The target is an AraC family transcriptional regulator from an unclassified Novosphingobium: MRFDPELKGEIPAAADSVRGPWKRVVRAVLDLAGPEAQLVRHAETPWASVTFSGARHTIVLGFEGEQAMDAADLFIFALPDHEFTISGRLVADATIRAVDQNMQPSPRVQVEAELLVLDDV

The starting binder is a 115-residue nanobody (VHH): QVQLQESGGGLVQAGGSLRLSCAVSGISVSRAFSYWYRQAPGKQRELVAIITKGGKTSYADSAKGRFTISRDNTKNTVYLQMDNLKPEDTAVYYCNALRRFDEYWGQGTQVTVSS

Computed backbone of the complex, before any changes:
Amino acid sequence: MRFDPELKGEIPAAADSVRGPWKRVVRAVLDLAGPEAQLVRHAETPWASVTFSGARHTIVLGFEGEQAMDAADLFIFALPDHEFTISGRLVADATIRAVDQNMQPSPRVQVEAELLVLDDV
Amino acid sequence: QVQLQESGGGLVQAGGSLRLSCAVSGISVSRAFSYWYRQAPGKQRELVAIITKGGKTSYADSAKGRFTISRDNTKNTVYLQMDNLKPEDTAVYYCNALRRFDEYWGQGTQVTVSS
């Protein structure tokens, strides 16, 4: 397995979003989704309860072309039951929030996932 | 409607054992992140034990080696087995669950450990 941060090499982007702890969460989700998945969007909103602190992560993945459709289906099926191992974080829940599907001119699926990620306890 | 109801608390001598039960309705314990939490009067709340959706467990240092969290998906119940109890374990014990982005609390059960 290659561990090379996707942002190595001074890629111009939203620098704070690409350097924060969220990168481990996004990488773990992409590892589950496989090489056919493309990151479309990531958002992180603080979340806290009496017991825990952490964040709600919204991750939208794109799957394009017939070869990616099986990968999308597998990701949708696997995410809710996947046990993530992310250093310093505990994933308390993962759900599929939305699936947006178009078949013309070629198959394309966007999958919106939501994760509750707690600071380590 | 989600409800968590603890039972099994009571008075026990130091060195003894208790098993707490948390009967859950309205959600499946197999789909929830469940935990036990305790609070003694005048003290901060303390996370005791966690069981993830996948069944992995984690314990506070104060509980390791003495307490065991488990669940029975058929009975939709979470358990806390507490062995070798000490007076310091005296507290109200709460069963809790996270499902999606909502945290659910039981009403608590008193555990009192006498020396």

The site combines a hydrophobic patch (target Trp47, Phe52, Leu90, Ala92, Leu116 and Leu118), a loop carrying Ser49, Val50 and Thr51, and the acidic residues Asp81, Glu83 and Asp93. Numbering is sequential along each chain, with no antibody scheme applied. Nothing here is measured: structures and binding outcomes are all model predictions. Each candidate is built on and compared with the template, meaning the best design so far.

The first candidate mutates binder Tyr35 to Phe in CDR1, where the tyrosine rests against target Thr51 and Phe52. Placed in the template, it shifts predicted binding unfavorably. The model cannot settle on a pose, so there are no new contacts to inspect. Only the hydroxyl is removed, which suggests that an aromatic ring here benefits from a polar tip.

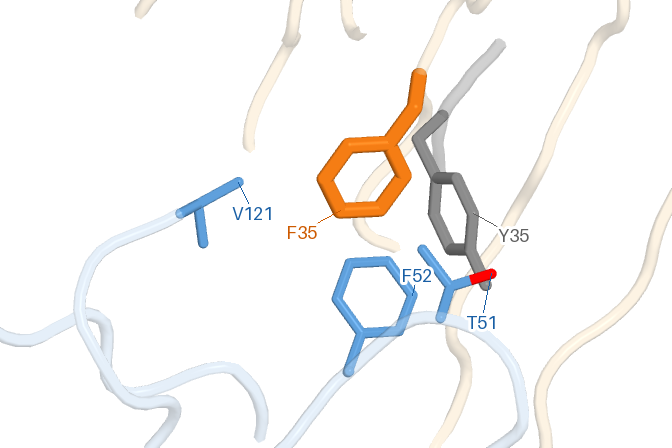
Binder Tyr35 to Phe, with the old side chain in gray, the new one in orange, and target Thr51, Phe52 and Val121 in blue. Only one of the repeated predictions is pictured each time, with dashes for its possible hydrogen bonds; the text counts only contacts that most of the models share.

In CDR3, binder Phe101 lies against target Arg56, Glu114, Leu115 and Leu116. For Phe101 to Leu, the computed outcome is negative for binding. Leucine keeps target Arg56 and Leu116 but loses the others, although binder Leu98 now reaches Leu116 too. A branched side chain probably covers this strand surface less well than a flat ring.

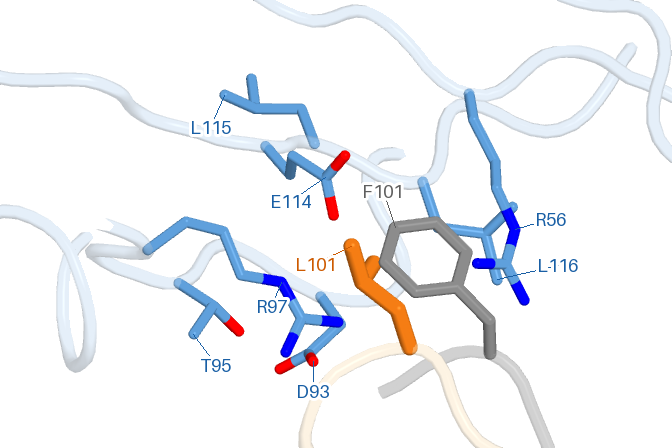
Binder Phe101 to Leu, with target residues including Arg56, Glu114, Leu115 and Leu116.

Binder Lys56 to Ser replaces a CDR2 residue that only grazes target Glu83. Predicted binding is about level with the template. Serine hydrogen-bonds to Glu83, perhaps an even trade for the lysine's loose charge attraction, and the mutation is not kept.

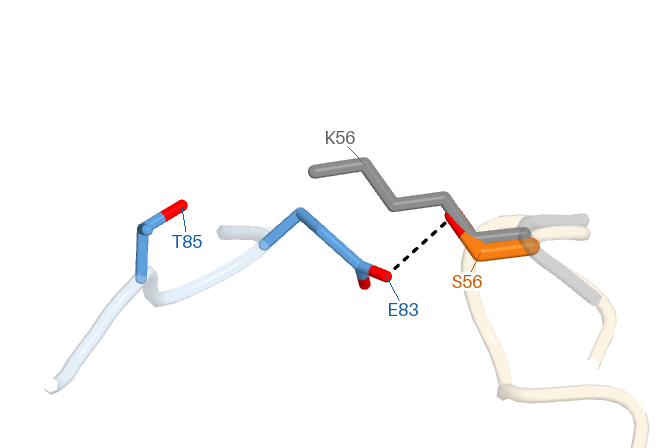
Binder Lys56 to Ser, beside target Glu83 and Thr85.

The next candidate pairs binder Leu98 to Thr with Phe101 to Trp. Leu98 sits on target Trp47 and Phe52, and Phe101 on target Arg56 and Glu114 through Leu116. The binder's modelled hold is much weaker, and no reliable pose emerges. Lost hydrophobic surface and added bulk could both contribute, but this pairing cannot separate them.

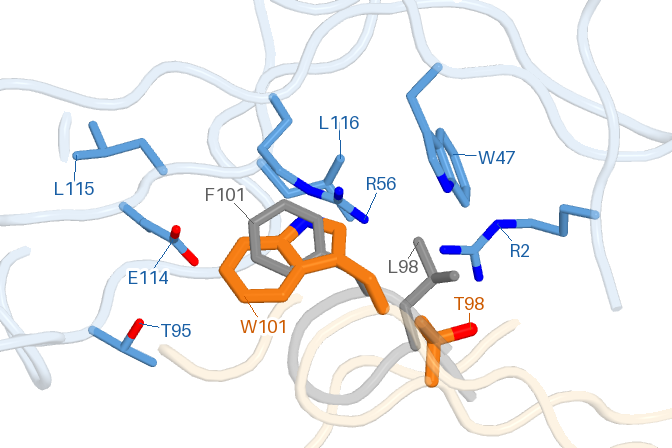
Binder Leu98 to Thr and Phe101 to Trp, with target residues including Trp47, Arg56 and Leu116.

Binder Tyr35 to Glu swaps the ring lying on target Thr51 and Phe52 for an acid. It shifts predicted binding very unfavorably, leaving the docking uncertain. A likely cost is stripping water from a carboxylate next to a hydrophobic ring.

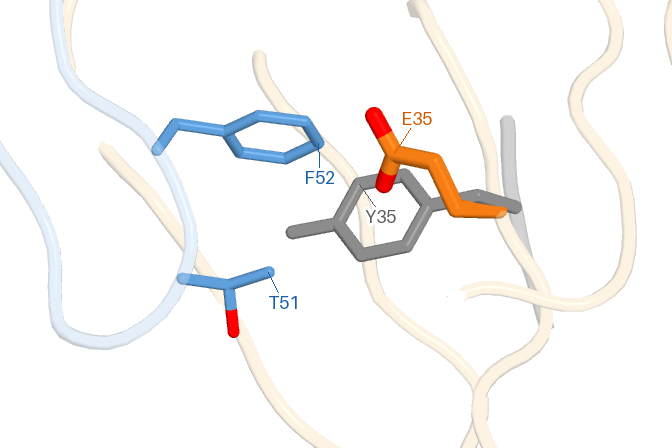
Binder Tyr35 to Glu, beside target Thr51 and Phe52.

Binder Tyr35 to Thr puts a short, branched side chain in place of that same contact with target Thr51 and Phe52. The computed outcome is positive for binding, and this becomes the template.

Threonine itself only brushes Phe52. Elsewhere, binder Lys53 gains a hydrogen bond to the target Ala94 backbone, binder Phe101 reaches target Trp47, and binder Glu103 meets target Phe52. Binder Leu47 and Trp105 let go of target Phe52 and Val50, respectively. The smaller residue may let the CDR loops settle closer, while retaining an uncharged hydroxyl that neither Phe nor Glu offers.

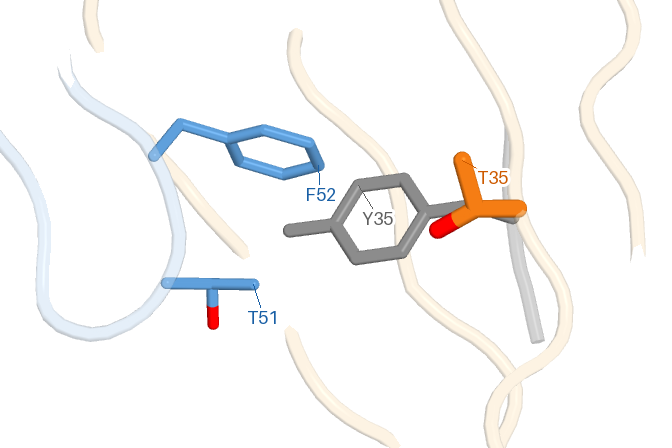
Binder Tyr35 to Thr, beside target Thr51 and Phe52.

Binder Glu103, in CDR3, hydrogen-bonds to target Ser49, Thr51 and the Val50 backbone, and leans on Ser49 and Phe52. With Glu103 to Gly, predicted binding is sharply down, and the model finds no dependable arrangement. Glycine has no side chain to make those bonds, so the binder probably loses its anchor on this target loop.

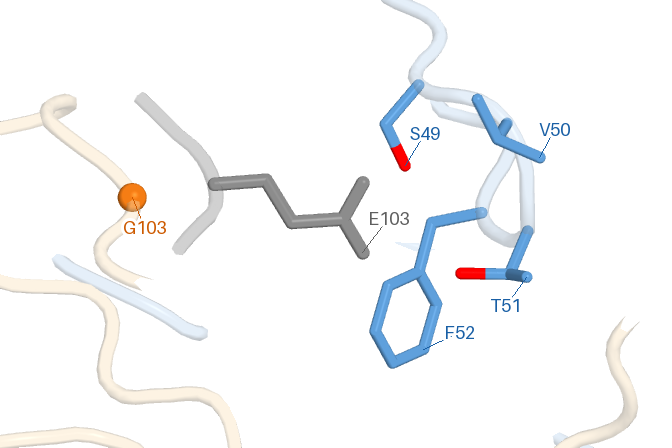
Binder Glu103 to Gly, with target Ser49, Val50, Thr51 and Phe52.

Binder Gly54 to Pro alters a CDR2 residue whose backbone hydrogen-bonds to target Glu83. In this variant the predicted hold is stronger, so Pro54 joins Thr35 in the template. Proline has no backbone NH to donate, but its ring fits against target Asp81 and Glu83. The salt bridge from binder Arg31 to Asp81 also goes. Added packing and a stiffer loop plausibly outweigh the lost polar contacts.

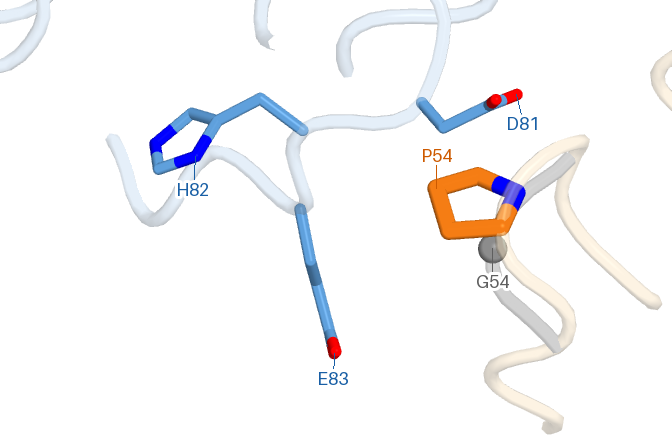
Binder Gly54 to Pro, with target Asp81, His82 and Glu83.

Binder Ile50 to Ser comes together with Phe101 to Ile. Ile50, in CDR2, touches target Val121, while Phe101 spans target Trp47, Arg56 and Glu114 through Leu116 and makes a backbone hydrogen bond to Trp47. Together they shift predicted binding strongly for the worse.

Ser50 has no lasting contact, and Ile101 retains only packing with Trp47. Binder Arg99 and Arg100 lose their salt bridge and backbone hydrogen bond, respectively, to target Asp93, and Arg100 ends up near the like-charged target Arg56. CDR3 seems to be displaced, though neither mutation can be blamed alone.

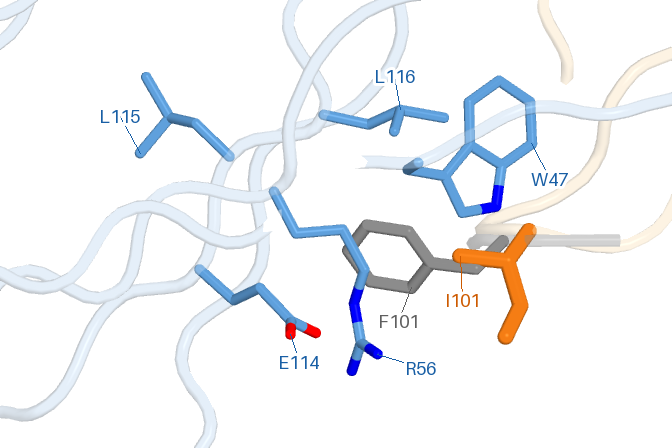
Binder Phe101 to Ile, with target Trp47, Arg56 and Glu114 through Leu116.

Binder Thr35 to Tyr restores the original residue where threonine just skims target Phe52. Computed against the template, the result is negative for binding. Tyrosine covers target Thr51 and Phe52 and hydrogen-bonds to Thr51, and some framework packing returns. However, binder Pro54 loses target Asp81, binder Glu103 loses Phe52, and binder Trp105 loses its hydrogen bond to Thr51. The large ring apparently improves its own contacts at the expense of the wider fit.

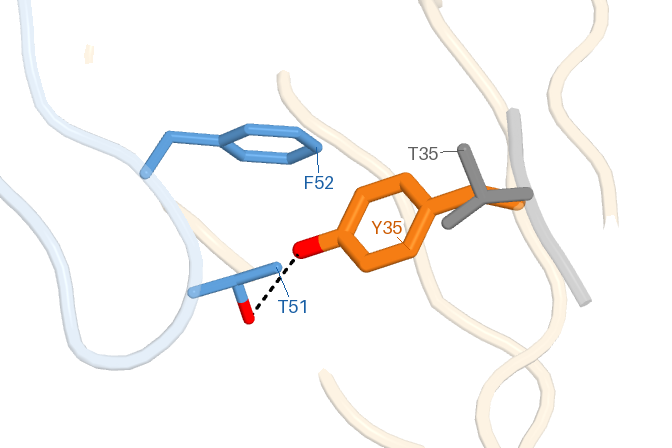
Binder Thr35 to Tyr, beside target Thr51 and Phe52.

Binder Phe33, in CDR1, nestles among target Phe52, Leu90, Ala92 and Leu118. Phe33 to Ala takes predicted binding far below the template. Alanine makes only glancing contact with Ala92. Binder Thr35, Leu47 and Ile50 close in on target Phe52, but that presumably cannot replace a ring filling the hydrophobic patch.

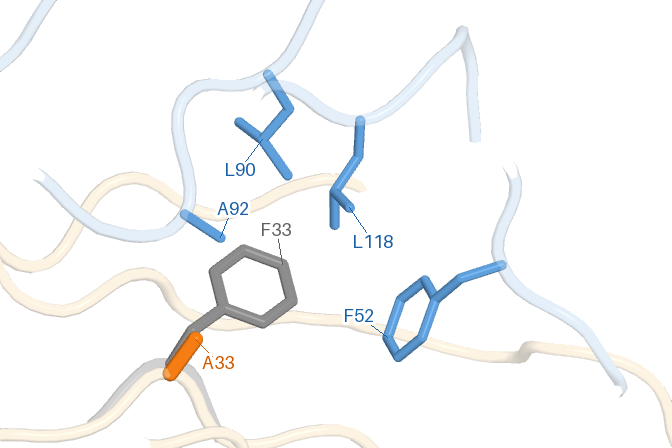
Binder Phe33 to Ala, with target Phe52, Leu90, Ala92 and Leu118.

Binder Phe101 to Trp, now on its own, enlarges the ring lying across target Trp47, Arg56 and Glu114 through Leu116. The expected hold on the target is much weaker. Tryptophan keeps most of that packing but loses Leu115 and the backbone hydrogen bond to Trp47. Binder Arg99 and Arg100 also release target Asp93, and binder Pro54 leaves target Asp81. Making room for the indole probably pushes the loop out of position.

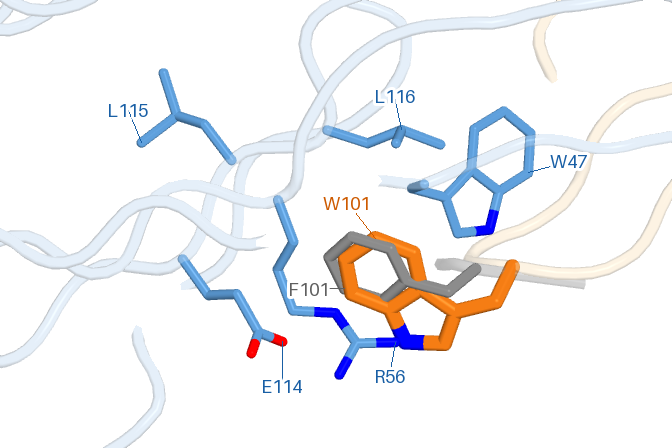
Binder Phe101 to Trp, with target Trp47, Arg56 and Glu114 through Leu116.

Another candidate combines binder Ile50 to Thr with Leu98 to Tyr. The isoleucine contacts target Val121, and the leucine contacts target Trp47, Phe52 and Leu118. In the template, the pair causes a large unfavorable shift in predicted binding, with no trustworthy pose. Tyrosine may crowd the patch and threonine may weaken the Val121 contact, but their shares are unknown.

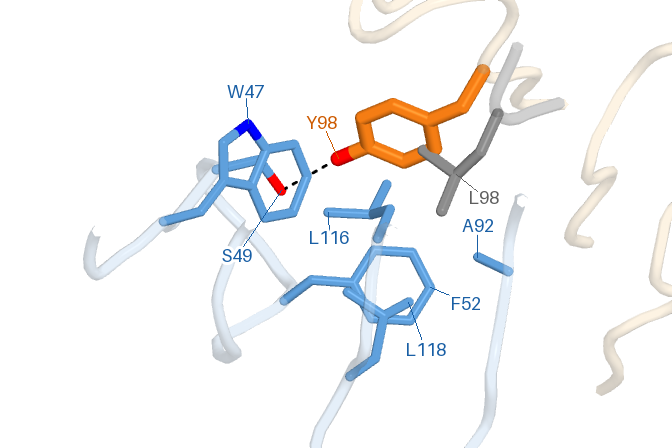
Binder Leu98 to Tyr, with target residues including Trp47, Phe52 and Leu118.

Binder Phe101 to Leu comes up again, on a template where the ring engages target Trp47 as well as Arg56 and Glu114 through Leu116. The computed outcome is strongly negative for binding. Leucine touches Trp47, Arg56 and Leu116 but misses Glu114 and Leu115. The backbone bond to Trp47 and the CDR3 links to target Asp93 disappear as well. The penalty is larger than before, perhaps because more of the interface now depends on this ring.

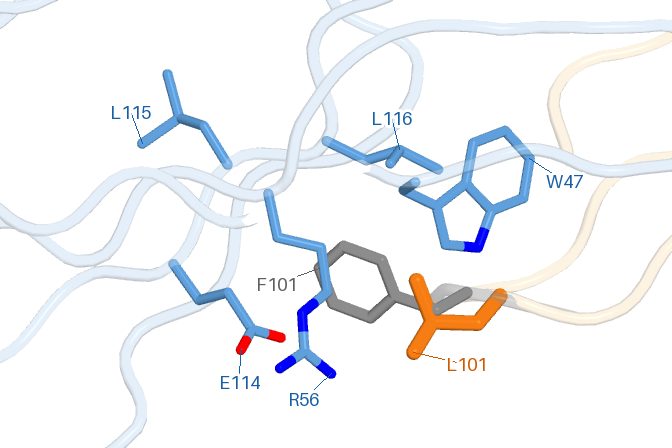
Binder Phe101 to Leu, with target Trp47, Arg56 and Glu114 through Leu116.

Binder Phe33 to Trp puts a bigger aromatic where phenylalanine meets target Phe52, Leu90, Ala92 and Leu118. Predicted binding falls steeply, and the model cannot place the binder with confidence. Taken with the alanine result, this suggests a space that needs filling but has little room to spare.

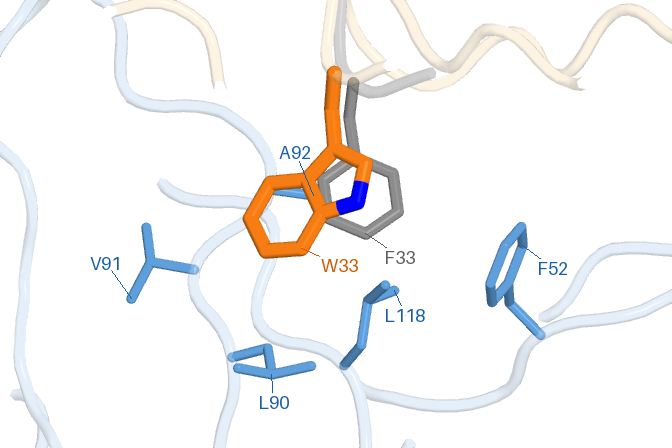
Binder Phe33 to Trp, with target Phe52, Leu90, Val91, Ala92 and Leu118.

Binder Lys56 rests against target Glu83 in the current template. In the Lys56 to Tyr variant, the modelled hold is weaker. Tyrosine lies against Glu83 too, so the contacts do not explain the drop. It may simply offer neither lysine's charge nor the hydrogen bond that serine makes.

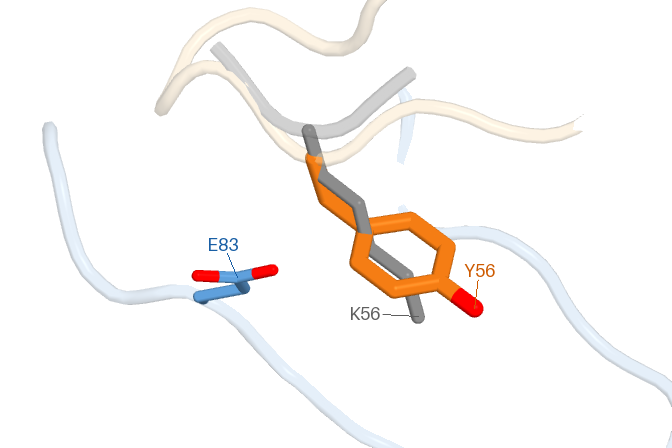
Binder Lys56 to Tyr, beside target Glu83.

Binder Ser28 to Ala is paired with Arg100 to Gly. Ser28, in CDR1, has no consistent target contact, while Arg100 hydrogen-bonds through its backbone to target Asp93 and holds its charge near target Arg97. The pair shifts predicted binding favorably, and both mutations enter the template.

Ala28 likewise makes no steady contact, and Gly100 keeps the backbone bond, although binder Arg99 loses its salt bridge to Asp93. Relief of repulsion between like charges is a plausible reason, but neither mutation is tested alone.

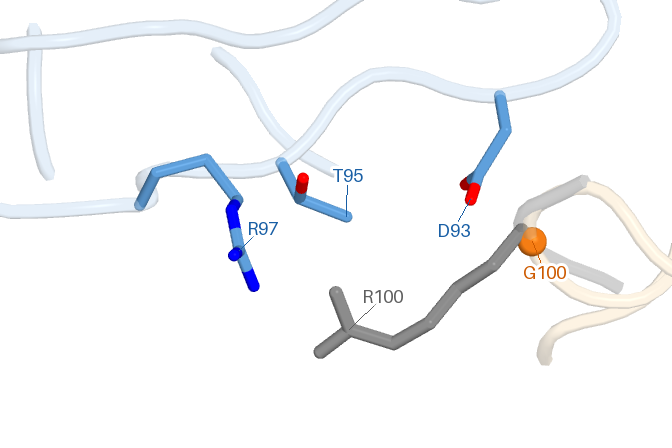
Binder Arg100 to Gly, with target Asp93, Thr95 and Arg97.

Binder Arg99 to Tyr changes a CDR3 residue that now has no stable partner on the target. The computed outcome is roughly flat for binding, and the template stays. Tyrosine finds no partner either, which may explain the tolerance, although binder Gly100 loses its backbone bond to target Asp93.

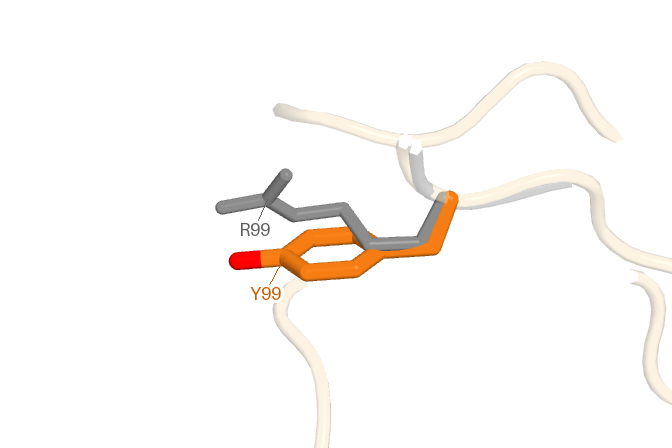
Binder Arg99 to Tyr, with no target residue near enough to show.

The best design carries Ser28 to Ala, Tyr35 to Thr, Gly54 to Pro and Arg100 to Gly. It has a confidently modelled interface and is predicted to bind far better than the starting nanobody.

Its sequence is: QVQLQESGGGLVQAGGSLRLSCAVSGIAVSRAFSTWYRQAPGKQRELVAIITKPGKTSYADSAKGRFTISRDNTKNTVYLQMDNLKPEDTAVYYCNALRGFDEYWGQGTQVTVSS

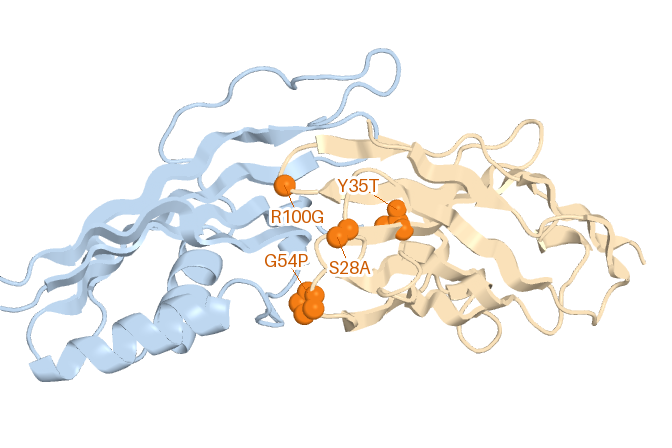
The whole final complex, with the target in pale blue, the binder in pale orange, and side chains that differ from the start as orange spheres.

For this target, the predictions favor closely sized hydrophobic anchors. Binder Phe33 covers target Phe52, Leu90, Ala92 and Leu118, and binder Phe101 covers target Trp47, Arg56, Glu114 and Leu116. Both smaller and larger replacements do worse at each. Binder Leu98 and Ile50 look worth keeping, though that evidence comes only from paired mutations. At binder position 35, small, neutral threonine is preferred to an aromatic ring or an acid.

Around those anchors, the predictions favor binder Glu103 hydrogen-bonding to the target's Ser49 to Thr51 loop, and binder Pro54 against target Asp81 through Glu83. The best model also retains the salt bridge from binder Lys53 to target Asp93, though no mutation tests it. Binder position 56 accepts lysine or serine better than tyrosine. At binder position 100, a backbone contact with Asp93 appears sufficient, and positive charge near target Arg97 is probably best avoided.